The target is the small subunit of nitrite reductase (NAD(P)H) from an Acidimicrobiales bacterium, possibly a single domain of it.

Target sequence: MSRWIRVVPTDDLIEGRGVCGLVGESCVAVFRLPGGSFAAVGGIDPRSGANVMAHGLTGSVEVDGQDVAFVASPLDKHRYRLDTGDALASDEPGLGCWPFRVVDDIVEVAAAVGEWVAPGPVVG

Starting nanobody, numbered sequentially along the chain: DVQLQASGGGSVQAGGSLRLSCVASQNDLELFVLGWYRQVPGSQRERVALIRFDTITYAGSVEGRFTISRDNAKNSIYLQMNNLKPEDSAVYYCRANGPKSYWGQGTQVTVSS

Structure prediction before any mutation:
């Protein structure tokens, strides 16, 4: 069963500024996307091992006729898709992604099945 | 770990249809970003279609012709491919993407003119 962790109020999320939360044992970065939806990706930069992705620079690029929001690592500017967590360039390791929902104007993120944790603090 | 078994590939003439299926070894598919990808030898793997929680997106080259779906009761993901073109020929891979990513083994689709 999934457990939903309250991470951040929707009003505290603005485009270009991620919020880090602890979801289970995983550091997760939550972003507001262009168009008003959200994304939850891994907070750990897979190239450095540092928990910095919530502070990455966001942008958009057109891929195959679709606008794709990304976050760039603040350490080396490698870009990752916010919809999947995948590296934008080729087959490099990605951030991973987590399901989210909005309940009472709070973004909640699902912990993995079989992983239960107390709700983490809101990080902003 | 999630194991994914892809099937339904084959050879068809241009304009034809195929339906790809992908069966997962465990439930909880709603916790993953589900997708179909394709790869031509020597090229990078291309995203074809995604189900991202409550939204579906398609690559521009397949929009209007392909339909991704899921059946949670059968732990299955589908890709209905209509009006197939020779450029759709590739190995197609299903994916369940979450904190970790799991891939099917691939199924070959060949479209002849």
């Amino acid at each position: 069963m999934s457990r939903w962790i309250r991470v951040v109020p929707t009003d505290d999320l603005i485009e270009g500024r991620g919020v880090c939360g602890l979801v289970g044992e995983s550091c997760v970065a939550v972003f507001r996307l262009p168009g008003g939806s959200f994304a939850a990706v891994g907070g750990i930069d897979p190239r450095s091992g540092a928990n910095v992705m919530a502070h990455g620079l966001t942008g958009s690029v057109e891929v195959d006729g679709q606008d794709v929001a990304f976050v760039a690592s603040p350490l080396d500017k490698h870009r990752y898709r916010l919809d999947t967590g995948d590296a934008l360039a080729s087959d490099e390791p990605g951030l991973g992604c987590w399901p989210f929902r909005v309940v009472d104007d709070i973004v909640e993120v699902a912990a993995a099945v079989g992983e239960w944790v107390a709700p983490g603090p809101v990080v902003g | 770990d999630v194991q994914l078994q892809a099937s339904g590939g084959g050879s068809v003439q241009a304009g034809g249809s195929l339906r790809l299926s992908c069966v997962a070894s465990q439930n909880d598919l709603e916790l993953f970003v589900l997708g179909w990808y394709r790869q031509v030898p020597g090229s990078q793997r291309e995203r074809v279609a995604l189900i991202r929680f409550d939204t579906i997106t398609y690559a521009g080259s397949v929009e209007g012709r392909f339909t991704i779906s899921r059946d949670n009761a059968k732990n299955s993901i589908y890709l209905q491919m209509n009006n197939l073109k020779p450029e759709d020929s590739a190995v197609y891979y299903c994916r369940a993407n979450g904190p970790k990513s799991y891939w099917g083994q691939g199924t070959q689709v060949t479209v002849s003119s």

All structures and outcomes described here were predicted by a model, and none was measured.

Substitution R95L: predicted binding was greatly weakened relative to the baseline, the starting nanobody. R95, in CDR3, had formed a salt bridge with target D86. Leucine offered that carboxylate neither a charge nor a hydrogen bond, and the variant could not be placed reliably on the target.

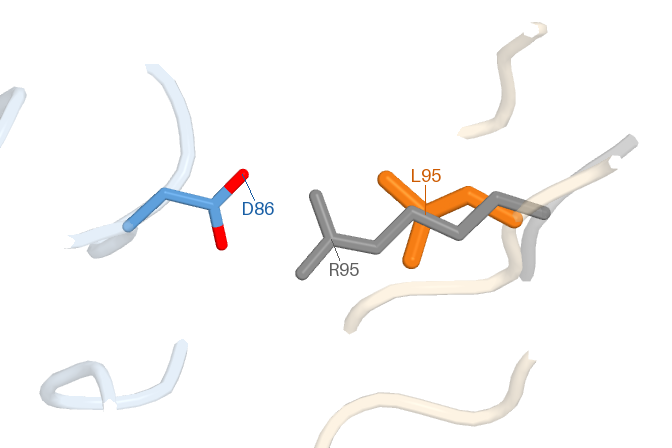
R95L beside target D86, with the old side chain in gray, the new one in orange and target residues in blue. Only one of the repeated predictions is pictured each time, with dashes for its possible hydrogen bonds; the text goes by what most predictions agree on, which may be fewer bonds.

Consider G98Q. Relative to the baseline, predicted affinity was lowered. G98, in CDR3, had made a backbone-to-backbone hydrogen bond with target C97. Glutamine instead rested against target P99, A112 and V113 and hydrogen-bonded to the backbone of A111 and V113. The new contacts apparently did not repay the loss of the C97 bond and of binder L31's packing on target P99.

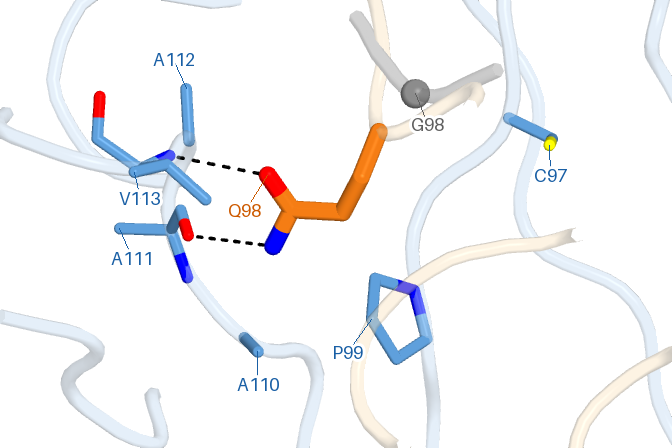
G98Q with target C97, P99 and A110 to V113.

R95N was expected to weaken binding sharply. Asparagine was polar but short and neutral, and no dependable pose emerged. Polarity alone seemed unable to replace the salt bridge to target D86.

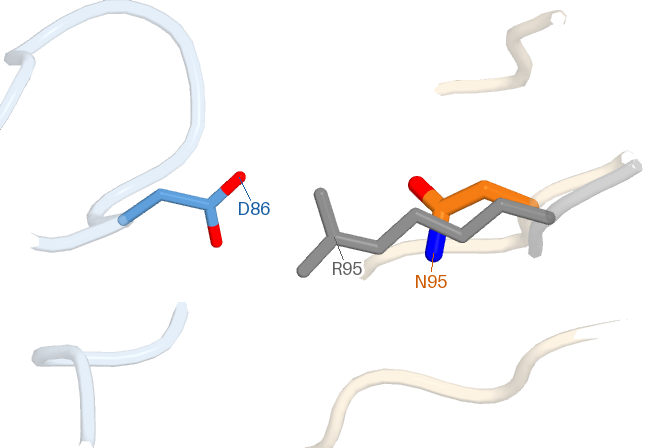
R95N with target D86.

Substitutions L50Y+F53N: predicted binding was weaker than the baseline's. In CDR2, L50 had grazed target D83 and T84, while tyrosine grazed only D83. F53 had packed against target P99 and F100, while asparagine only brushed F100. Hydrogen bonds from binder R52 to the target F38 backbone and from binder G60 to the target D64 backbone also disappeared. This variant alone could not assign the cost to either substitution.

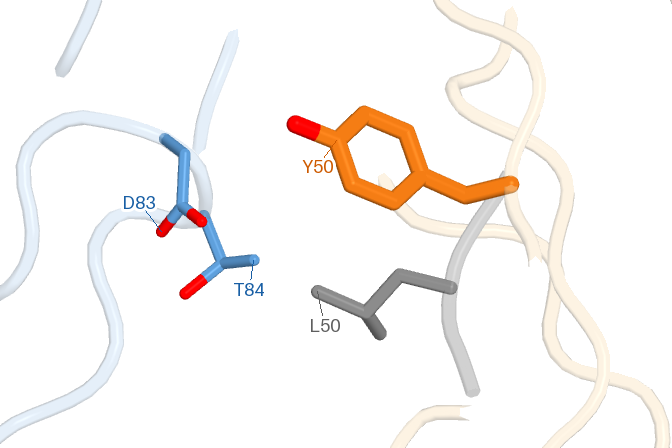
L50Y with target D83 and T84.

Consider G98D+P99A. Predicted affinity was essentially level with the baseline. Aspartate kept the backbone bond to target C97, packed against A112 and hydrogen-bonded to the V113 backbone. Alanine preserved the proline's contact with target W98 and added its own backbone bond to C97. Glycine was thus replaceable in this pairing, perhaps because the main-chain bonding survived. The pair was not kept.

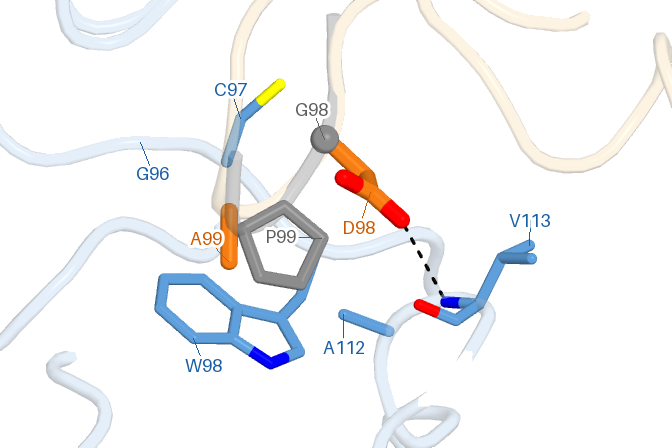
G98D+P99A with target C97, W98, A112 and V113.

R95I was expected to weaken binding severely. Like leucine, isoleucine could not pair with target D86, and the complex again lacked a credible arrangement. The shared loss of positive charge was the simplest explanation for the results at position 95.

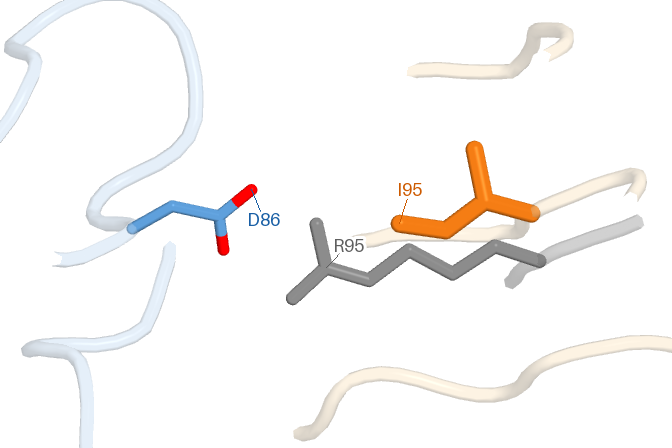
R95I with target D86.

Substitution G98K: predicted binding fell far below the baseline. The pose that had held glycine against the target C97 backbone gave way to an uncertain one. A long, positive side chain may have fitted poorly beside the largely nonpolar target residues nearby, but there were no reliable contacts to confirm this.

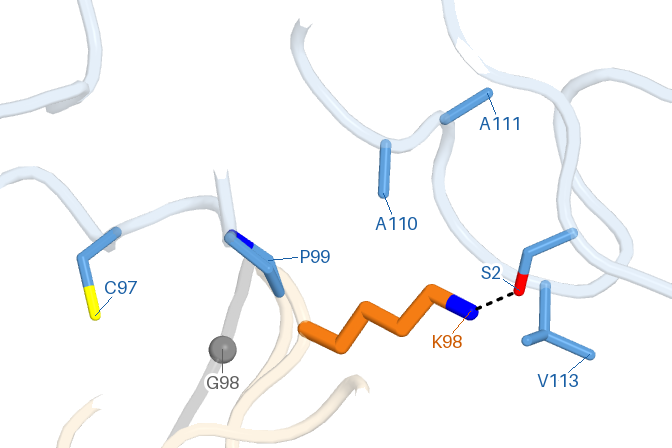
G98K with target C97, P99, A110, A111 and V113.

Consider L31N+R52K. Predicted affinity dropped relative to the baseline. In CDR1, position 31 traded packing on target P99 for a hydrogen bond to target S2. In CDR2, lysine retained arginine's packing and backbone bond at target D83 but lost the bond to the F38 backbone. The pose shifted, and binder G60 lost its bond to target D64. Either substitution could have been responsible.

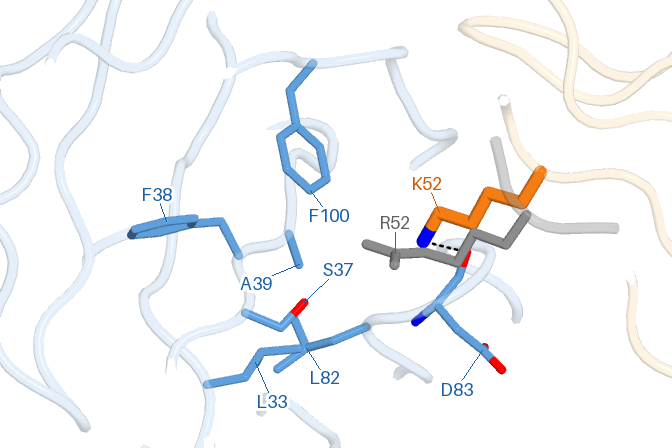
R52K with target F38, D83 and their neighbors.

F53N on its own was expected to improve binding. Asparagine gave up the ring's contact with target P99 but still packed against F100 and gained a hydrogen bond to its backbone. A small polar group appeared to suit this exposed main chain better than an aromatic ring. The result also implicated L50Y in the earlier loss with L50Y+F53N. F53N became the baseline.

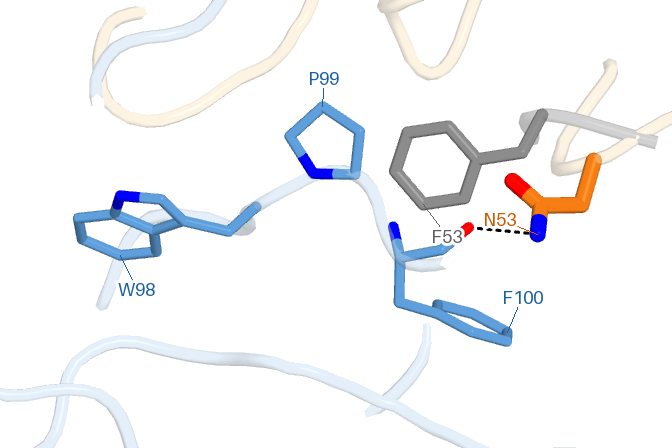
F53N with target W98, P99 and F100.

Substitution E30D: predicted binding was about unchanged from the new baseline. Neither acid at this CDR1 position held a steady contact with the target, so shortening the side chain probably had little to disturb. E30 stayed.

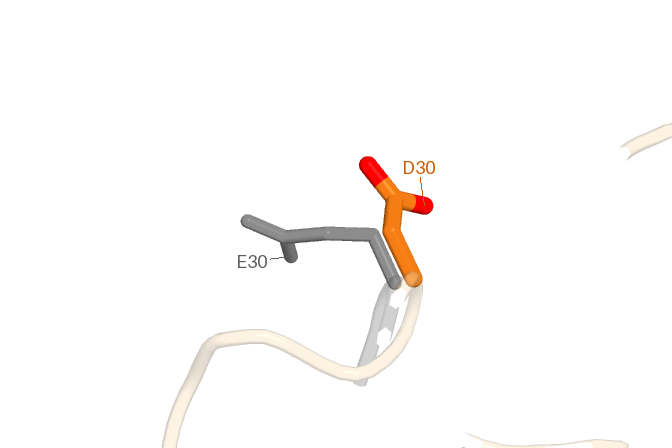
E30D, with no target residue close enough to be drawn.

Consider N97H+P99F. Predicted affinity was far lower than the baseline's. In CDR3, N97 had hydrogen-bonded to the target T84 backbone, and binder P99 had lain against target W98 and V113. With aromatic rings at both positions, the binding geometry became unreliable. Crowding of the loop was plausible, though the two effects could not be separated.

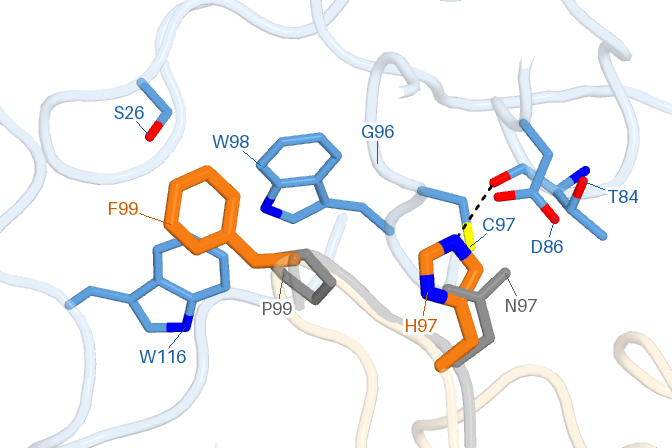
N97H+P99F with target T84, D86, C97 and W98.

D54E was expected to leave binding roughly as it was. Neither side chain at this CDR2 position engaged the target consistently. Binder L31 picked up a contact with target W116, without evident benefit, and the substitution was set aside.

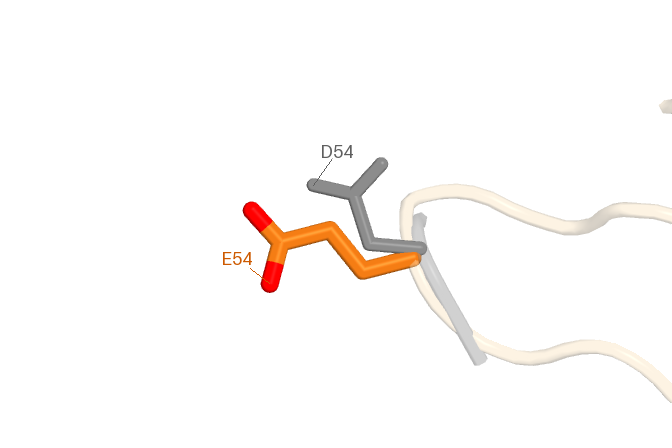
D54E, with no target residue near enough to show.

Substitutions L31W+N97D: predicted binding was much weaker than the baseline's, and no trustworthy pose remained. L31 had packed against target S2, W4 and P99, where tryptophan may have been too large. Aspartate lacked the amide with which N97 could donate a hydrogen bond to the target T84 backbone, and it may have been repelled by target D86. Neither explanation was tested alone.

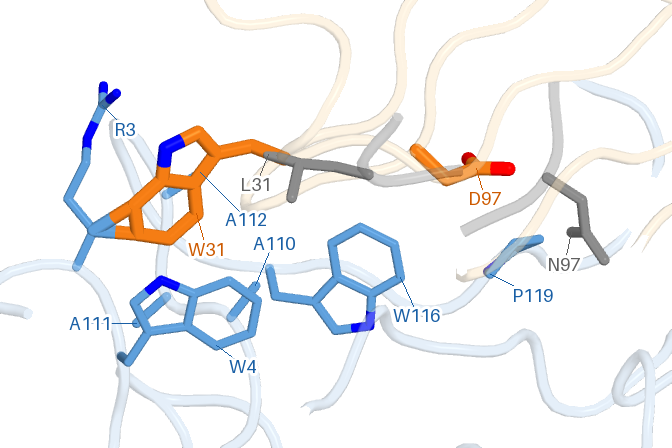
L31W+N97D with target W4, A110 to A112 and W116.

Consider R52N. Relative to the baseline, predicted affinity was raised. Arginine had reached the backbone of target F38 and D83 and packed against D83. Asparagine instead packed against target F100 and hydrogen-bonded to its backbone. The pose shifted, with binder L31 moving from target P99 onto A111 and A112, and binder V33 picking up target P99. The short amide seemed to allow a better seating on this nonpolar patch. R52N joined F53N in the baseline.

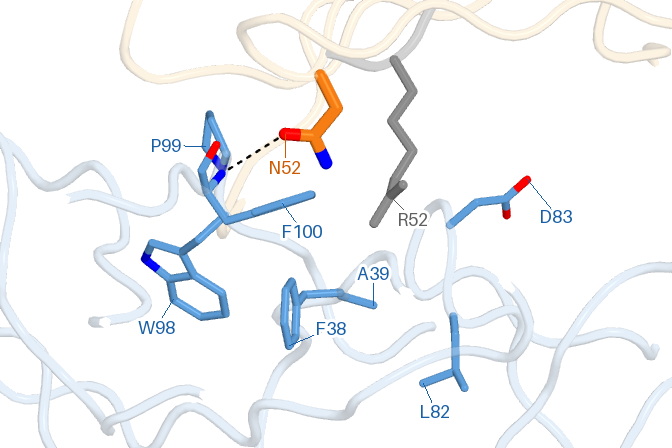
R52N with target F38, D83, P99 and F100.

V33P+R95K was expected to leave binding about the same. Lysine preserved the salt bridge to target D86, supporting the idea that position 95 needed a positive charge rather than arginine specifically. Proline, in CDR1, kept the contact with target C97 but exchanged P99 for T84. In the shifted pose, binder V2 and Q26 gained contacts around target W116, while binder L31 and L50 lost packing. These changes may have offset one another, and the pair was not adopted.

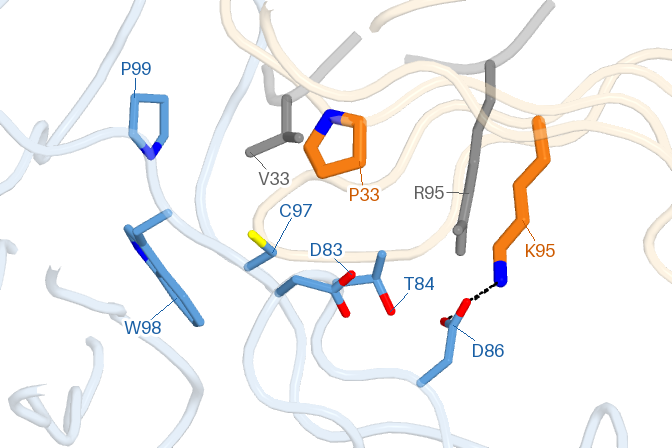
V33P+R95K with target T84, D86, C97 and P99.

Substitutions N53G+Y58L: predicted binding improved on the baseline. N53 had packed against target W4 and hydrogen-bonded to the F100 backbone, whereas glycine only skimmed W4, P99 and F100. Y58, also in CDR2, had grazed target Q66, and leucine made no lasting contact. The contacts did not explain the gain, and neither substitution could be credited alone. Both were carried forward.

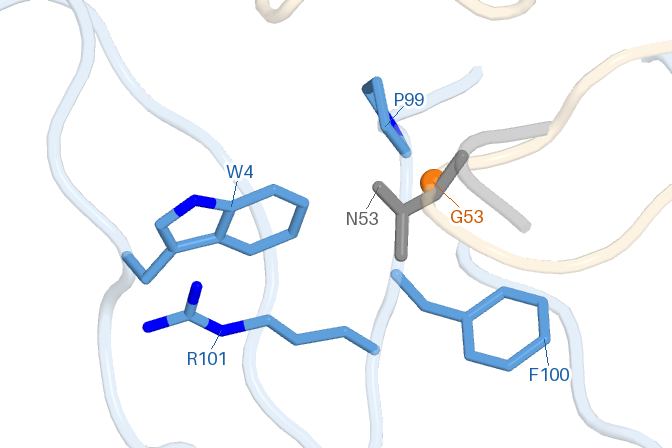
N53G with target W4, P99, F100 and R101.

Consider V33P+N52R. Predicted affinity fell far below the baseline, and the nanobody adopted a different pose. Arginine packed against target D83, abandoning asparagine's contacts with F100, and proline again traded target P99 for T84. Since V33P had been tolerated alongside R95K, the loss of N52 was the likelier cause, although this variant did not isolate it.

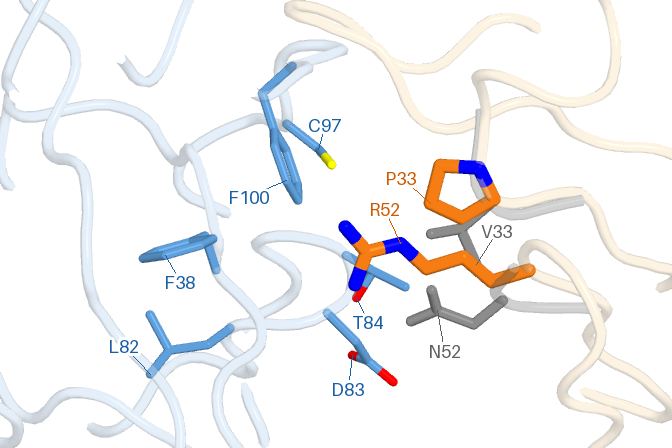
V33P+N52R, with the old binder laid onto the new pose, beside target D83, T84, C97 and F100.

E30R was expected to make little difference to binding. In this baseline E30 hydrogen-bonded to target S2, while arginine made only glancing contact with target S2, P99 and A110. Tolerance of a charge reversal suggested that the bond contributed little. E30 was retained.

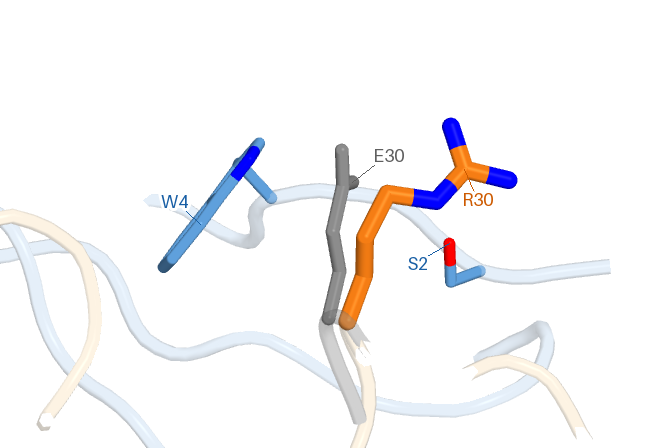
E30R with target S2 and W4.

Substitution N52M: predicted binding was greatly weakened relative to the baseline. Methionine packed against target P99 and F100 but could not reproduce asparagine's hydrogen bond to the F100 backbone. Nonpolar contact was evidently a poor replacement for the short amide, and N52 stayed.

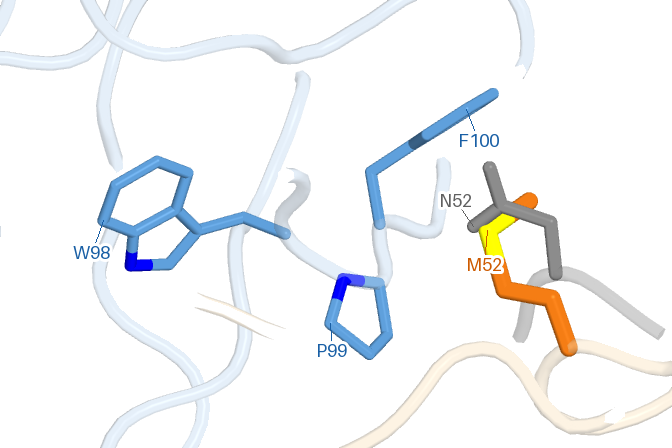
N52M with target W98, P99 and F100.

The best design carried R52N+F53G+Y58L relative to the start. It had a confidently modelled interface and was predicted to bind far better than the starting nanobody.

Final sequence: DVQLQASGGGSVQAGGSLRLSCVASQNDLELFVLGWYRQVPGSQRERVALINGDTITLAGSVEGRFTISRDNAKNSIYLQMNNLKPEDSAVYYCRANGPKSYWGQGTQVTVSS

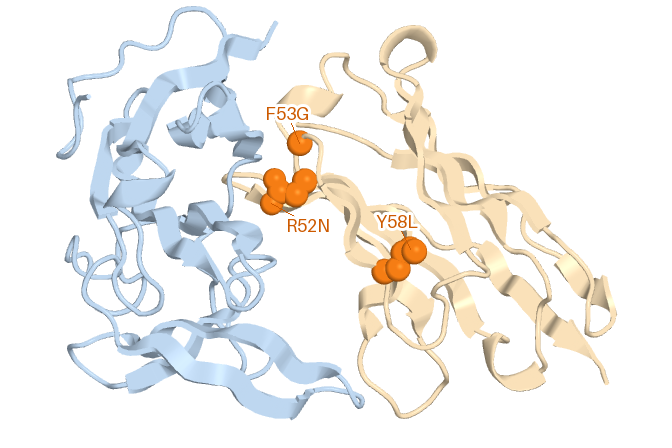
The final complex, with the target in pale blue, the binder in pale orange and the side chains that differ from the start as orange spheres.

Overall, the predictions favored a binder that paired a charge with target D86 and hydrogen-bonded to the target backbone at T84, C97 and F100. Binder position 95 needed a positive side chain, either arginine or, in one paired variant, lysine. Position 52 did best with asparagine, a short amide that met the F100 backbone. In CDR3, N97 bonded to target T84, G98 bonded to target C97, and P99 rested on target W98. Medium-sized nonpolar side chains supplied further packing, with binder L31 on target S2 and A110 to A112, V33 on target C97 and P99, and L50 on target D83. Smaller residues were favored over phenylalanine at position 53, although glycine was tested only together with Y58L. Positions 30 and 54 tolerated the substitutions tried.

The predictions disfavored neutral residues at 95, methionine or a return to arginine at 52, glutamine or lysine at 98, and probably tyrosine at 50. The pairs L31N+R52K, N97H+P99F and L31W+N97D were also unfavorable, with no single substitution shown to be the cause. Added packing did not make up for lost backbone hydrogen bonds at positions 52 and 98.